Substitutions at the interface of a nanobody with a gene transfer agent family protein

The starting design is a 120-residue nanobody (VHH) that sits against a largely helical surface of its target, a gene transfer agent family protein. All structures and changes in binding described here are computed predictions rather than measurements.

Target sequence, possibly a single domain of the protein: MDFDDQLRRYFATDDLMSVTPDVLASGIEHMRVDFGLAQDGERRFALWAMLHMFGAAPDLDVAFDNEEDRNSARNLMELLERAAPE

Starting nanobody sequence: QVQLVESGGGLVQAGGSLRLSCAASGSVSSFFLMGWYRQAPGKQREVVATSNFIGLTYYADSVKGRFTISRDNDKNTVDLQMNNLKPEDTADYYCRAIVLGGGNKVGDYWGQGTQVTVSS

In silico complex, binder last:
């Protein structure tokens, strides 16, 4: 999955610092809807990961039925937290 | 697989500037985060600056206002402009990328490093 293509899909640009708050909120909500409908595991994981970066991802127990996906998501969260400690 | 290649290191006098560049290559186009880290002799590796895929940046307190991270998604590069360099900036500088591979796989890649030496 190409993140730039997904940003253009949901926000009409890959430069999110240039979008209005309304466009940002609308794109995030569209992404949440698509996440809830996604049945392909790869797409579902990628949507969750993008939502996490916006602070809009559901809890792992709600997001994923299998432990492998939950463990991979926890690993990503830990990596990102340690990569840019704030 | 992703390969990261740093360039731009060298010797510079205090107060000077350097621009580090990191080129990413390979079969991955999805980058959660790219950044620059450094390790001085006898010290632990520390974060210098990062930029995530939505454009948010982080800077260590010791470099704020002097260093600027920038990304070029078309070229898959991340650069670090270092201004007003100080002897305490002397270190090996490493590029890092956290990426989404196929499926639920997450990759964590490091470059080989480039040496920056700031003389007084």
């Amino acid at each position: 999955m190409d993140f730039d293509d997904q940003l253009r899909r949901y926000f009409a640009t890959d430069d999110l610092m240039s979008v209005t708050p309304d466009v940002l909120a609308s794109g995030i909500e569209h992404m949440r809807v698509d996440f809830g409908l996604a049945q392909d595991g790869e797409r579902r994981f990628a949507l969750w990961a993008m939502l996490h970066m916006f602070g809009a991802a559901p809890d792992l127990d709600v997001a994923f039925d299998n432990e492998e996906d939950r463990n991979s998501a926890r690993n990503l969260m830990e990596l990102l937290e340690r990569a840019a400690p704030e | 697989q992703v390969q990261l290649v740093e360039s731009g290191g060298g010797l510079v006098q205090a107060g000077g500037s350097l621009r580090l560049s990191c080129a990413a290559s390979g079969s991955v186009s999805s980058f959660f985060l790219m950044g620059w880290y450094r390790q001085a002799p006898g010290k632990q590796r520390e974060v210098v600056a990062t930029s995530n895929f939505i454009g948010l940046t982080y800077y260590a307190d010791s470099v704020k206002g002097r260093f600027t991270i920038s990304r070029d998604n078309d070229k898959n590069t991340v650069d670090l402009q270092m201004n007003n360099l100080k002897p305490e900036d002397t270190a090996d500088y490493y590029c890092r990328a956290i990426v989404l591979g196929g499926g639920n796989k997450v990759g964590d890649y490091w470059g080989q490093g480039t040496q920056v030496t700031v003389s007084s």

Numbering is sequential along each chain and follows no antibody scheme. In the binder's CDR1, S30 hydrogen bonds to the backbone of target M1, F32 lies against target F3, A49, M53 and L76, and L33 meets target L80 and A83. In CDR2, F53 and I54 cover a hydrophobic patch that includes target L7, L16, M50 and F54, while T50 and Y58 lie along the target's C-terminal tail. CDR3 places I98, L100 and V106 on a surface that includes target F45, L76 and L79, and its N104 hydrogen bonds to target D69 and S72. Each round makes a substitution in the best design so far, called the template, and is judged against it.

1. The substitution is G to L at position 101 in CDR3, where the glycine has no persistent contact with the target. It is predicted to be beneficial, and the variant becomes the template. The leucine finds no lasting partner either, and binder Y37 stops packing against target A83, so the contacts do not explain the gain. One possibility is that replacing a flexible glycine restricts the loop to more suitable conformations.

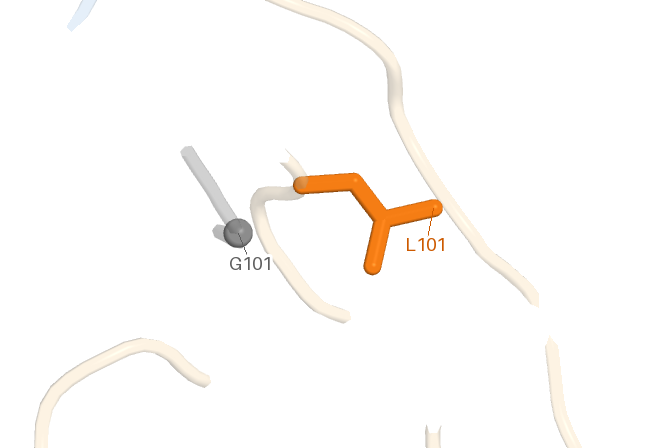
G to L at binder position 101, with the old residue gray and the new one orange; target residues, blue in close-ups, are too distant to be drawn here. The close-ups each come from a single predicted structure, whose polar contacts are dashed; the text goes by what most predictions agree on, which may be fewer bonds.

2. In CDR2, Y to H at position 58 replaces a ring that rests on target A84, P85 and E86. The change is predicted to be neutral, and the template stands. Histidine keeps none of these contacts consistently, which suggests that the tyrosine's packing against the tail contributes little.

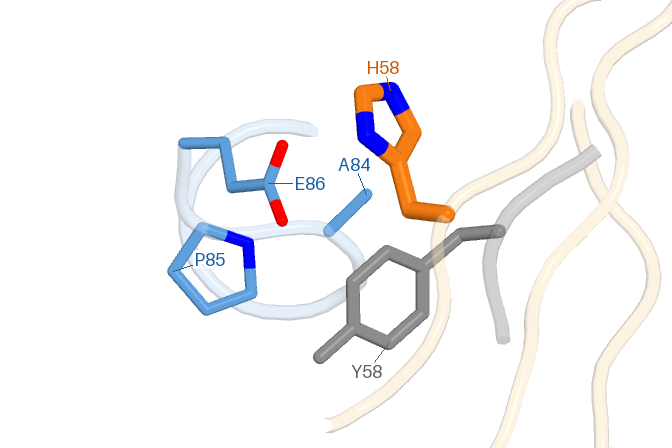
Y to H at binder position 58, beside target A84, P85 and E86.

3. This round makes L to Y at position 100, a CDR3 residue that touches target F45 in the template. The predicted effect is neutral, so leucine stays. Tyrosine keeps that contact and also reaches target F3 and A46. The site seems to have room for a ring, but to be served equally well by an aliphatic side chain.

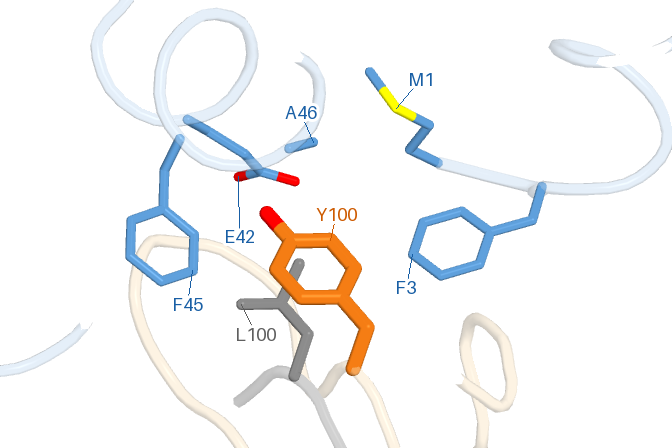
L to Y at binder position 100, with target M1, F3, E42, F45 and A46.

4. Also in CDR3, I to Y at position 98 alters a side chain seated on target L79 and L80. It is predicted to be strongly deleterious and is discarded. The variant cannot be placed on the target with confidence, so its contacts are unknown. A plausible reading is that a long ring with a polar tip does not fit where the compact isoleucine meets the helix.

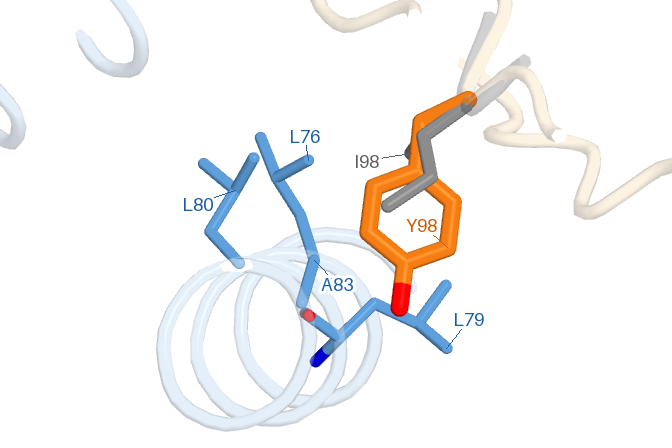
I to Y at binder position 98, overlaid on the template's pose, with target L76, L79, L80 and A83.

5. In CDR1, S to H at position 29 changes a residue lying against target D2. The substitution is predicted to be neutral and is not kept. Histidine still meets target D2 and forms a backbone-to-backbone hydrogen bond with target F3, while binder Y58 loses target E86. Such a bond needs no particular side chain, and the ring itself appears to add little.

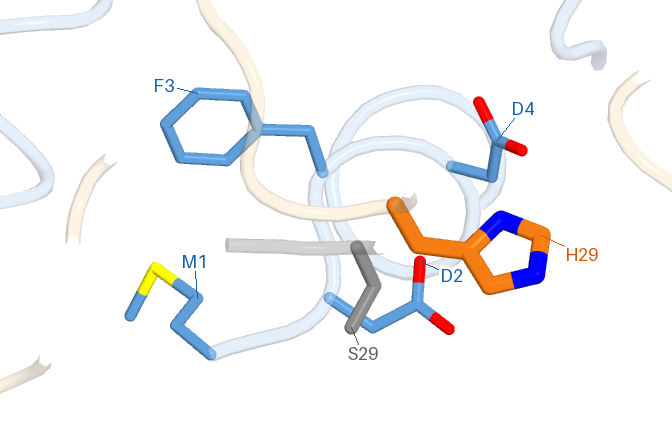
S to H at binder position 29, alongside target M1, D2, F3 and D4.

6. The same serine, next to target D2, undergoes S to N at position 29. This is also predicted to be neutral, leaving serine in place. Asparagine only brushes target D2 and F3. Taken with the histidine result, this implies that the position accepts polar side chains of quite different sizes.

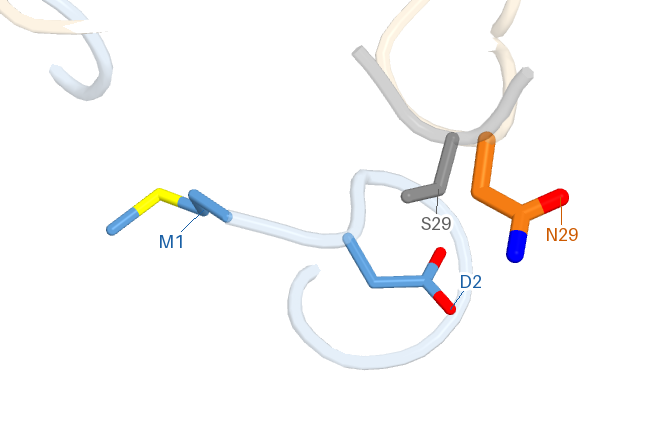
S to N at binder position 29, near target M1 and D2.

7. The substitution L to G at position 33 concerns the CDR1 leucine that contacts target L80 and A83. Its effect is predicted to be strongly deleterious, and the template is retained. No reliable binding arrangement emerges for the variant. Glycine probably leaves a nonpolar stretch of the target helix uncovered, and it may also loosen the backbone beside binder F32.

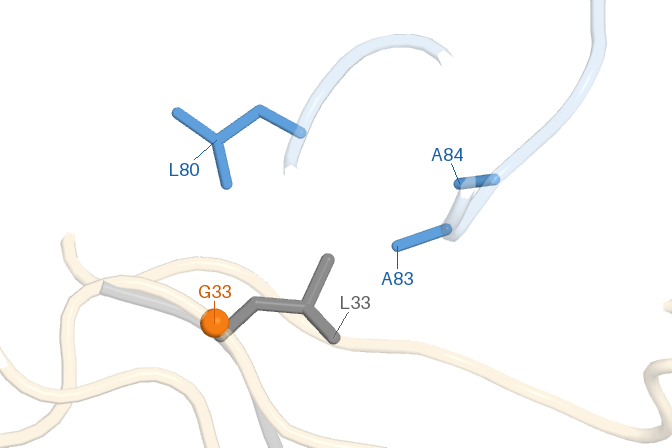
L to G at binder position 33, superimposed on the template's pose, with target L80, A83 and A84.

8. Next door in CDR1, F to S at position 32 exchanges a ring lying among target F3, A49 and L76. The change is predicted to be strongly deleterious and is dropped. Serine makes no sustained contact with the target. It is presumably too short and too polar to fill a hydrophobic site formed from distant parts of the target sequence.

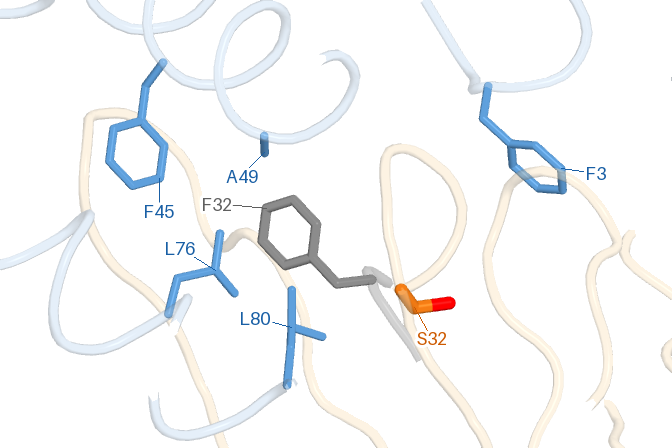
F to S at binder position 32, among target F3, F45, A49, L76 and L80.

9. In CDR3, V to L at position 106 lengthens a side chain that touches target F45 and L76. The result is predicted to be neutral, and valine remains. Leucine keeps target L76 but trades F45 for N75, and binder Y58 loses target E86. Either aliphatic residue seems able to cover this part of the surface.

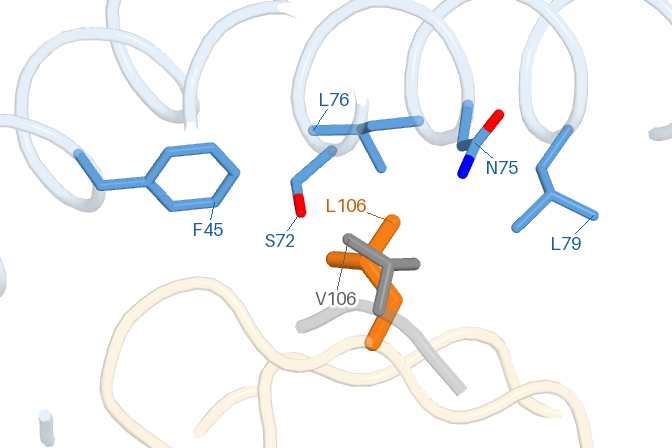
V to L at binder position 106, with target F45, S72, N75, L76 and L79.

10. This round introduces L to M at position 56, where the CDR2 leucine leans on target M17. It is predicted to be neutral, and the template is unchanged. The new methionine has no stable target contact, and binder Y58 again parts from target E86. Neither lost contact appears to matter much.

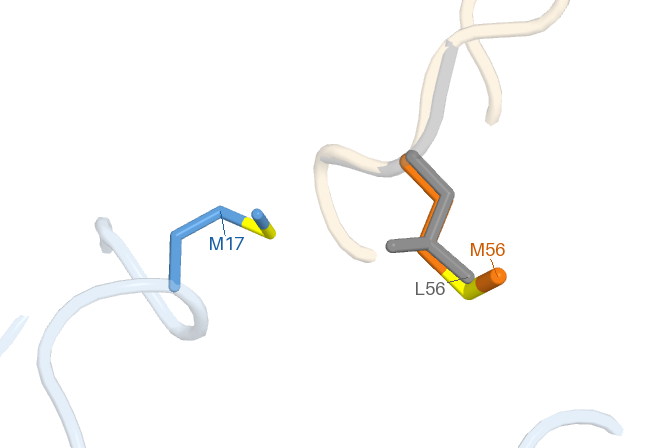
L to M at binder position 56, next to target M17.

11. At the base of CDR3, R to K at position 96 replaces an arginine that grazes target L79 and A83. The exchange is predicted to be neutral and is not carried forward. Lysine grazes only target A83, and the contact of binder Y58 with target E86 lapses. Keeping the charge at so peripheral a site probably changes little for the target.

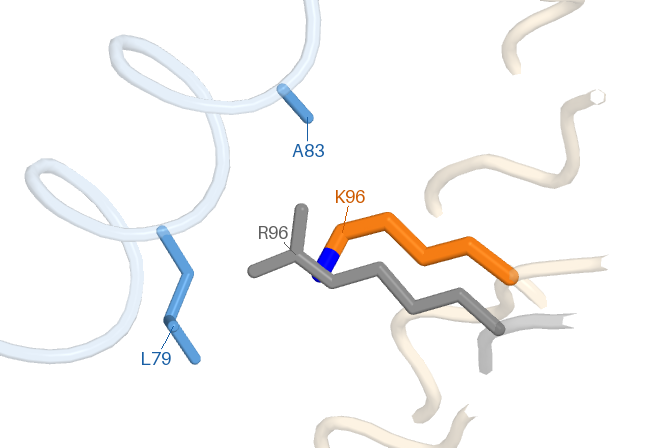
R to K at binder position 96, with target L79 and A83.

12. In CDR1, F to V at position 31 shrinks a residue in only glancing contact with target F3. The predicted effect is neutral, so phenylalanine stays. Valine touches target F3 just as lightly, while binder Y58 and V106 lose target E86 and F45, respectively. Unlike its neighbor at position 32, this ring seems to take little part in the interface.

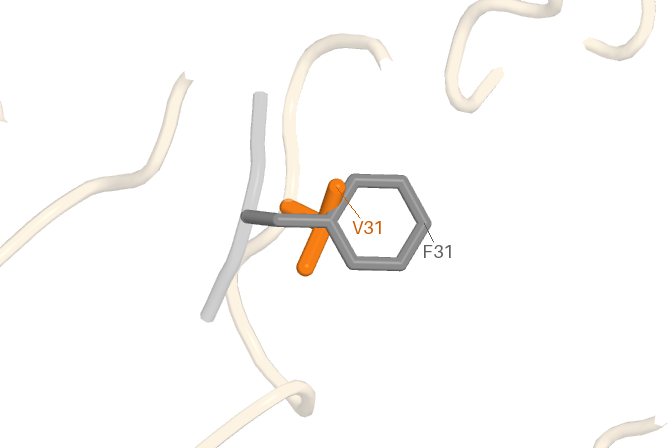
F to V at binder position 31, with no target residue near enough to be drawn.

13. The substitution Y to D at position 58 puts an acid where tyrosine lies along target A84, P85 and E86. It is predicted to be neutral and is not adopted. Aspartate touches only target P85, and binder V47 gains contact with target A84. As in round 2, the tyrosine ring appears dispensable, and even a negative charge near target E86 brings no evident penalty.

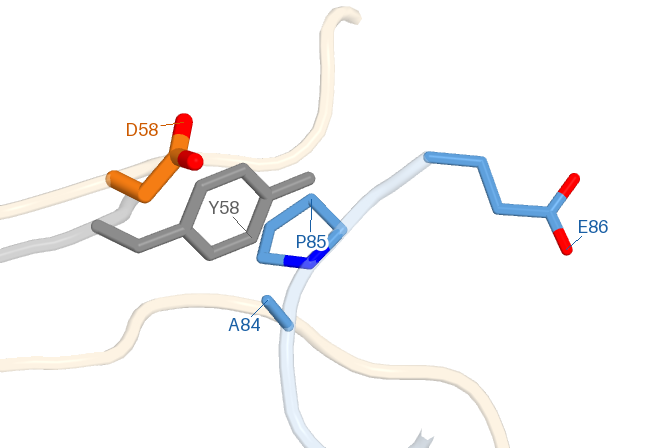
Y to D at binder position 58, beside target A84, P85 and E86.

14. Within CDR3, G to D at position 102 adds a side chain where glycine just skims target E42. This is predicted to be neutral, and glycine is retained. Aspartate has no regular target partner, and binder Y58 loses target E86. The carboxylate may simply stay in solvent, clear of the like-charged target E42.

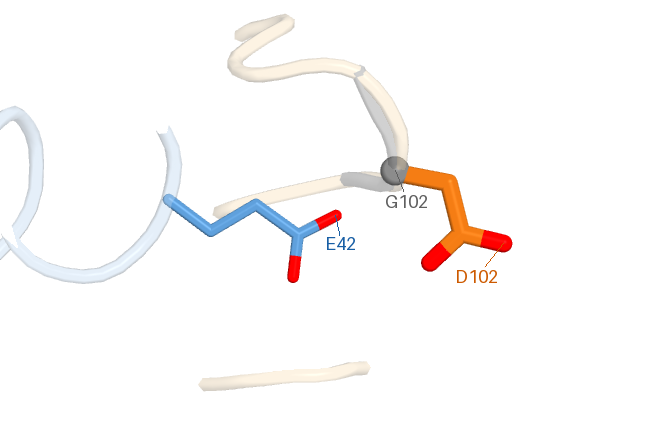
G to D at binder position 102, near target E42.

15. In CDR1, F to Y at position 32 adds a hydroxyl to the ring that contacts target F3, A49 and L76. The substitution is predicted to be beneficial and joins L101 in the template. Tyrosine keeps those contacts, adds target M53 and L80, and hydrogen bonds to the backbone of target A49, although binder Y58 loses target E86 and binder L100 loses target F45. The likely advantage is that the ring still fills the hydrophobic site while its hydroxyl finds a polar partner there.

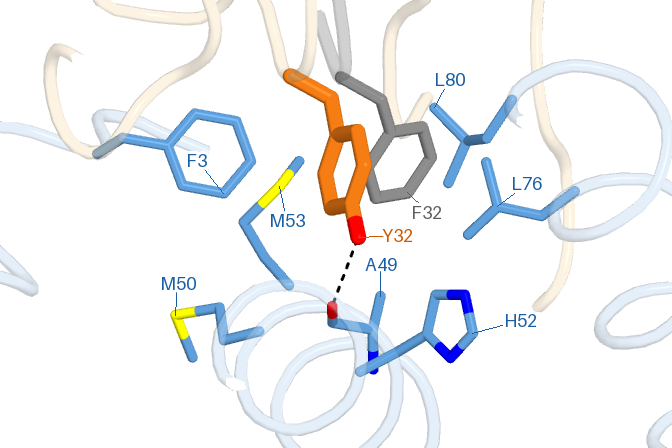
F to Y at binder position 32, among target F3, A49, M50, H52, M53, L76 and L80.

16. This round makes Y to H at position 32, replacing the tyrosine that bonds to the target A49 backbone and packs against target F3, A49, M53, L76 and L80. It is predicted to be strongly deleterious, and tyrosine stays. Histidine preserves most of the packing but loses target L76 and the hydrogen bond. Its smaller, more polar ring probably cannot span the site and is more costly to bury than phenylalanine or tyrosine.

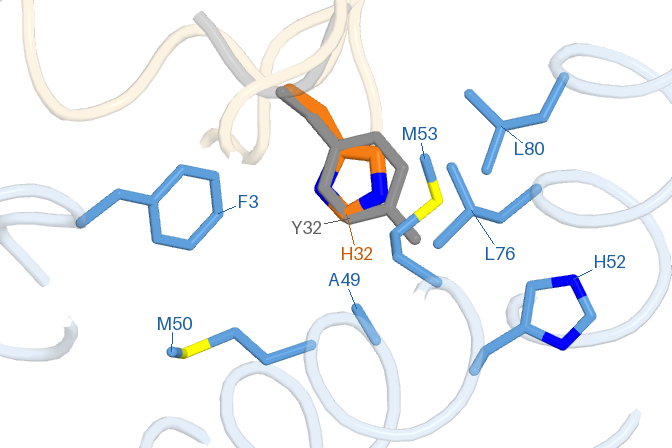
Y to H at binder position 32, among target F3, A49, M50, H52, M53, L76 and L80.

17. In the same loop, S to Y at position 30 enlarges a residue that hydrogen bonds to the backbone of target M1. The predicted effect is strongly deleterious, and the variant is set aside. Tyrosine spreads over target M1, D2, F3, Q6 and A46, but the hydrogen bond is gone. Broader contact apparently does not make up for a short, well-placed polar link to the target's N terminus.

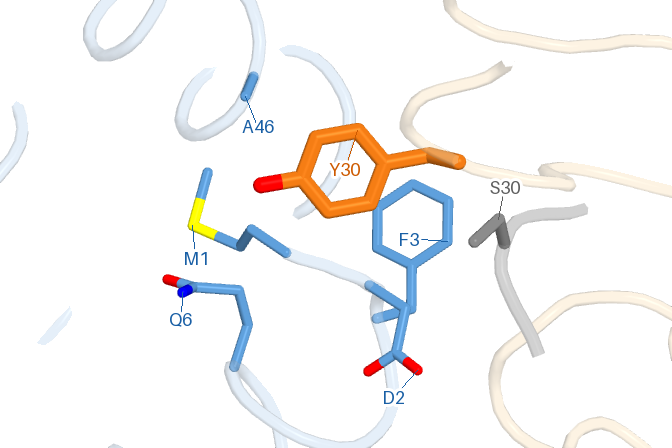
S to Y at binder position 30, with target M1, D2, F3, Q6 and A46.

18. The substitution S to I at position 30 puts a branched hydrocarbon in place of the serine bonded to target M1. It too is predicted to be strongly deleterious, so serine is kept. Isoleucine lacks the bond and only brushes target M50. Binder Y32 and L100 also lose target F3, and binder N73 loses its hydrogen bond to target D4. Both replacements point to a need for serine's small size, its hydroxyl, or both.

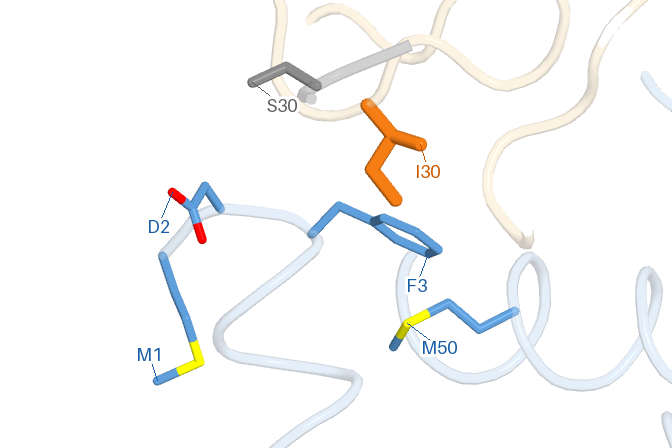
S to I at binder position 30, with target M1, D2, F3 and M50.

19. In CDR2, Y to K at position 58 replaces a tyrosine that now touches only target P85. The change is predicted to be beneficial, and the variant becomes the template. Lysine also rests on target P85. Binder T50 gains target A84 and P85, and binder F53 gains target F54, while the backbone of binder G103 loses a hydrogen bond to target E42. The benefit may come from closer seating of CDR2. Attraction to the acidic target is less certain, since lysine forms no salt bridge and aspartate is neutral here in an earlier template.

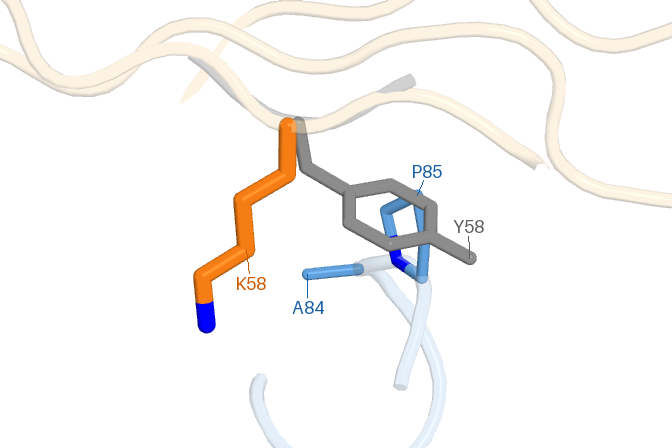
Y to K at binder position 58, beside target A84 and P85.

The best design overall combines G to L at position 101, F to Y at position 32 and Y to K at position 58. Together these substitutions are predicted to be strongly beneficial relative to the start, and the interface is modelled with confidence.

Final nanobody sequence: QVQLVESGGGLVQAGGSLRLSCAASGSVSSFYLMGWYRQAPGKQREVVATSNFIGLTKYADSVKGRFTISRDNDKNTVDLQMNNLKPEDTADYYCRAIVLLGGNKVGDYWGQGTQVTVSS

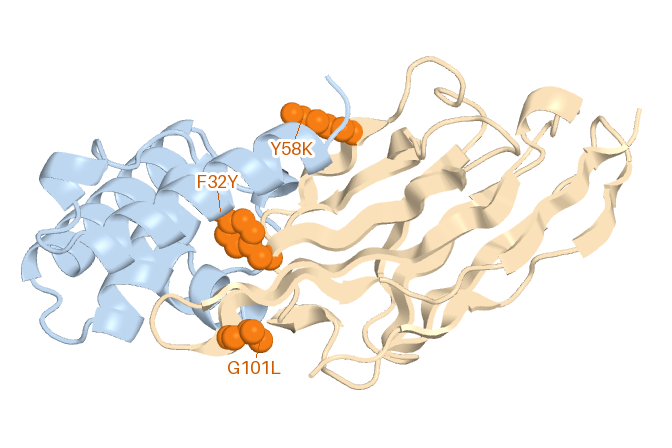
The whole final complex, with the target pale blue, the binder pale orange and the side chains that differ from the start as orange spheres.

Against this target, the predictions favor closely fitted hydrophobic packing supported by hydrogen bonds to the target's backbone. Binder position 32 calls for a large aromatic residue among target F3, A49, M53, L76 and L80, with tyrosine the best of those tried. Position 30 favors a small hydrogen-bonding residue, serine, against target M1. Positions 33 and 98 favor the aliphatic leucine and isoleucine on the helix bearing target L79 and L80. The modelled interface also includes binder F53 and I54 around target M53 and F54, binder N104 at target D69 and S72, and a salt bridge from binder R71 to target D4, although no round tests their importance.

At the margins, the predictions favor leucine over glycine at binder position 101 and lysine at 58, for less certain reasons, and they are indifferent to the substitutions tried at 29, 31, 56, 96, 100, 102 and 106. They argue against serine or histidine at 32, glycine at 33, tyrosine at 98 and bulky side chains at 30, even one that touches more of the target.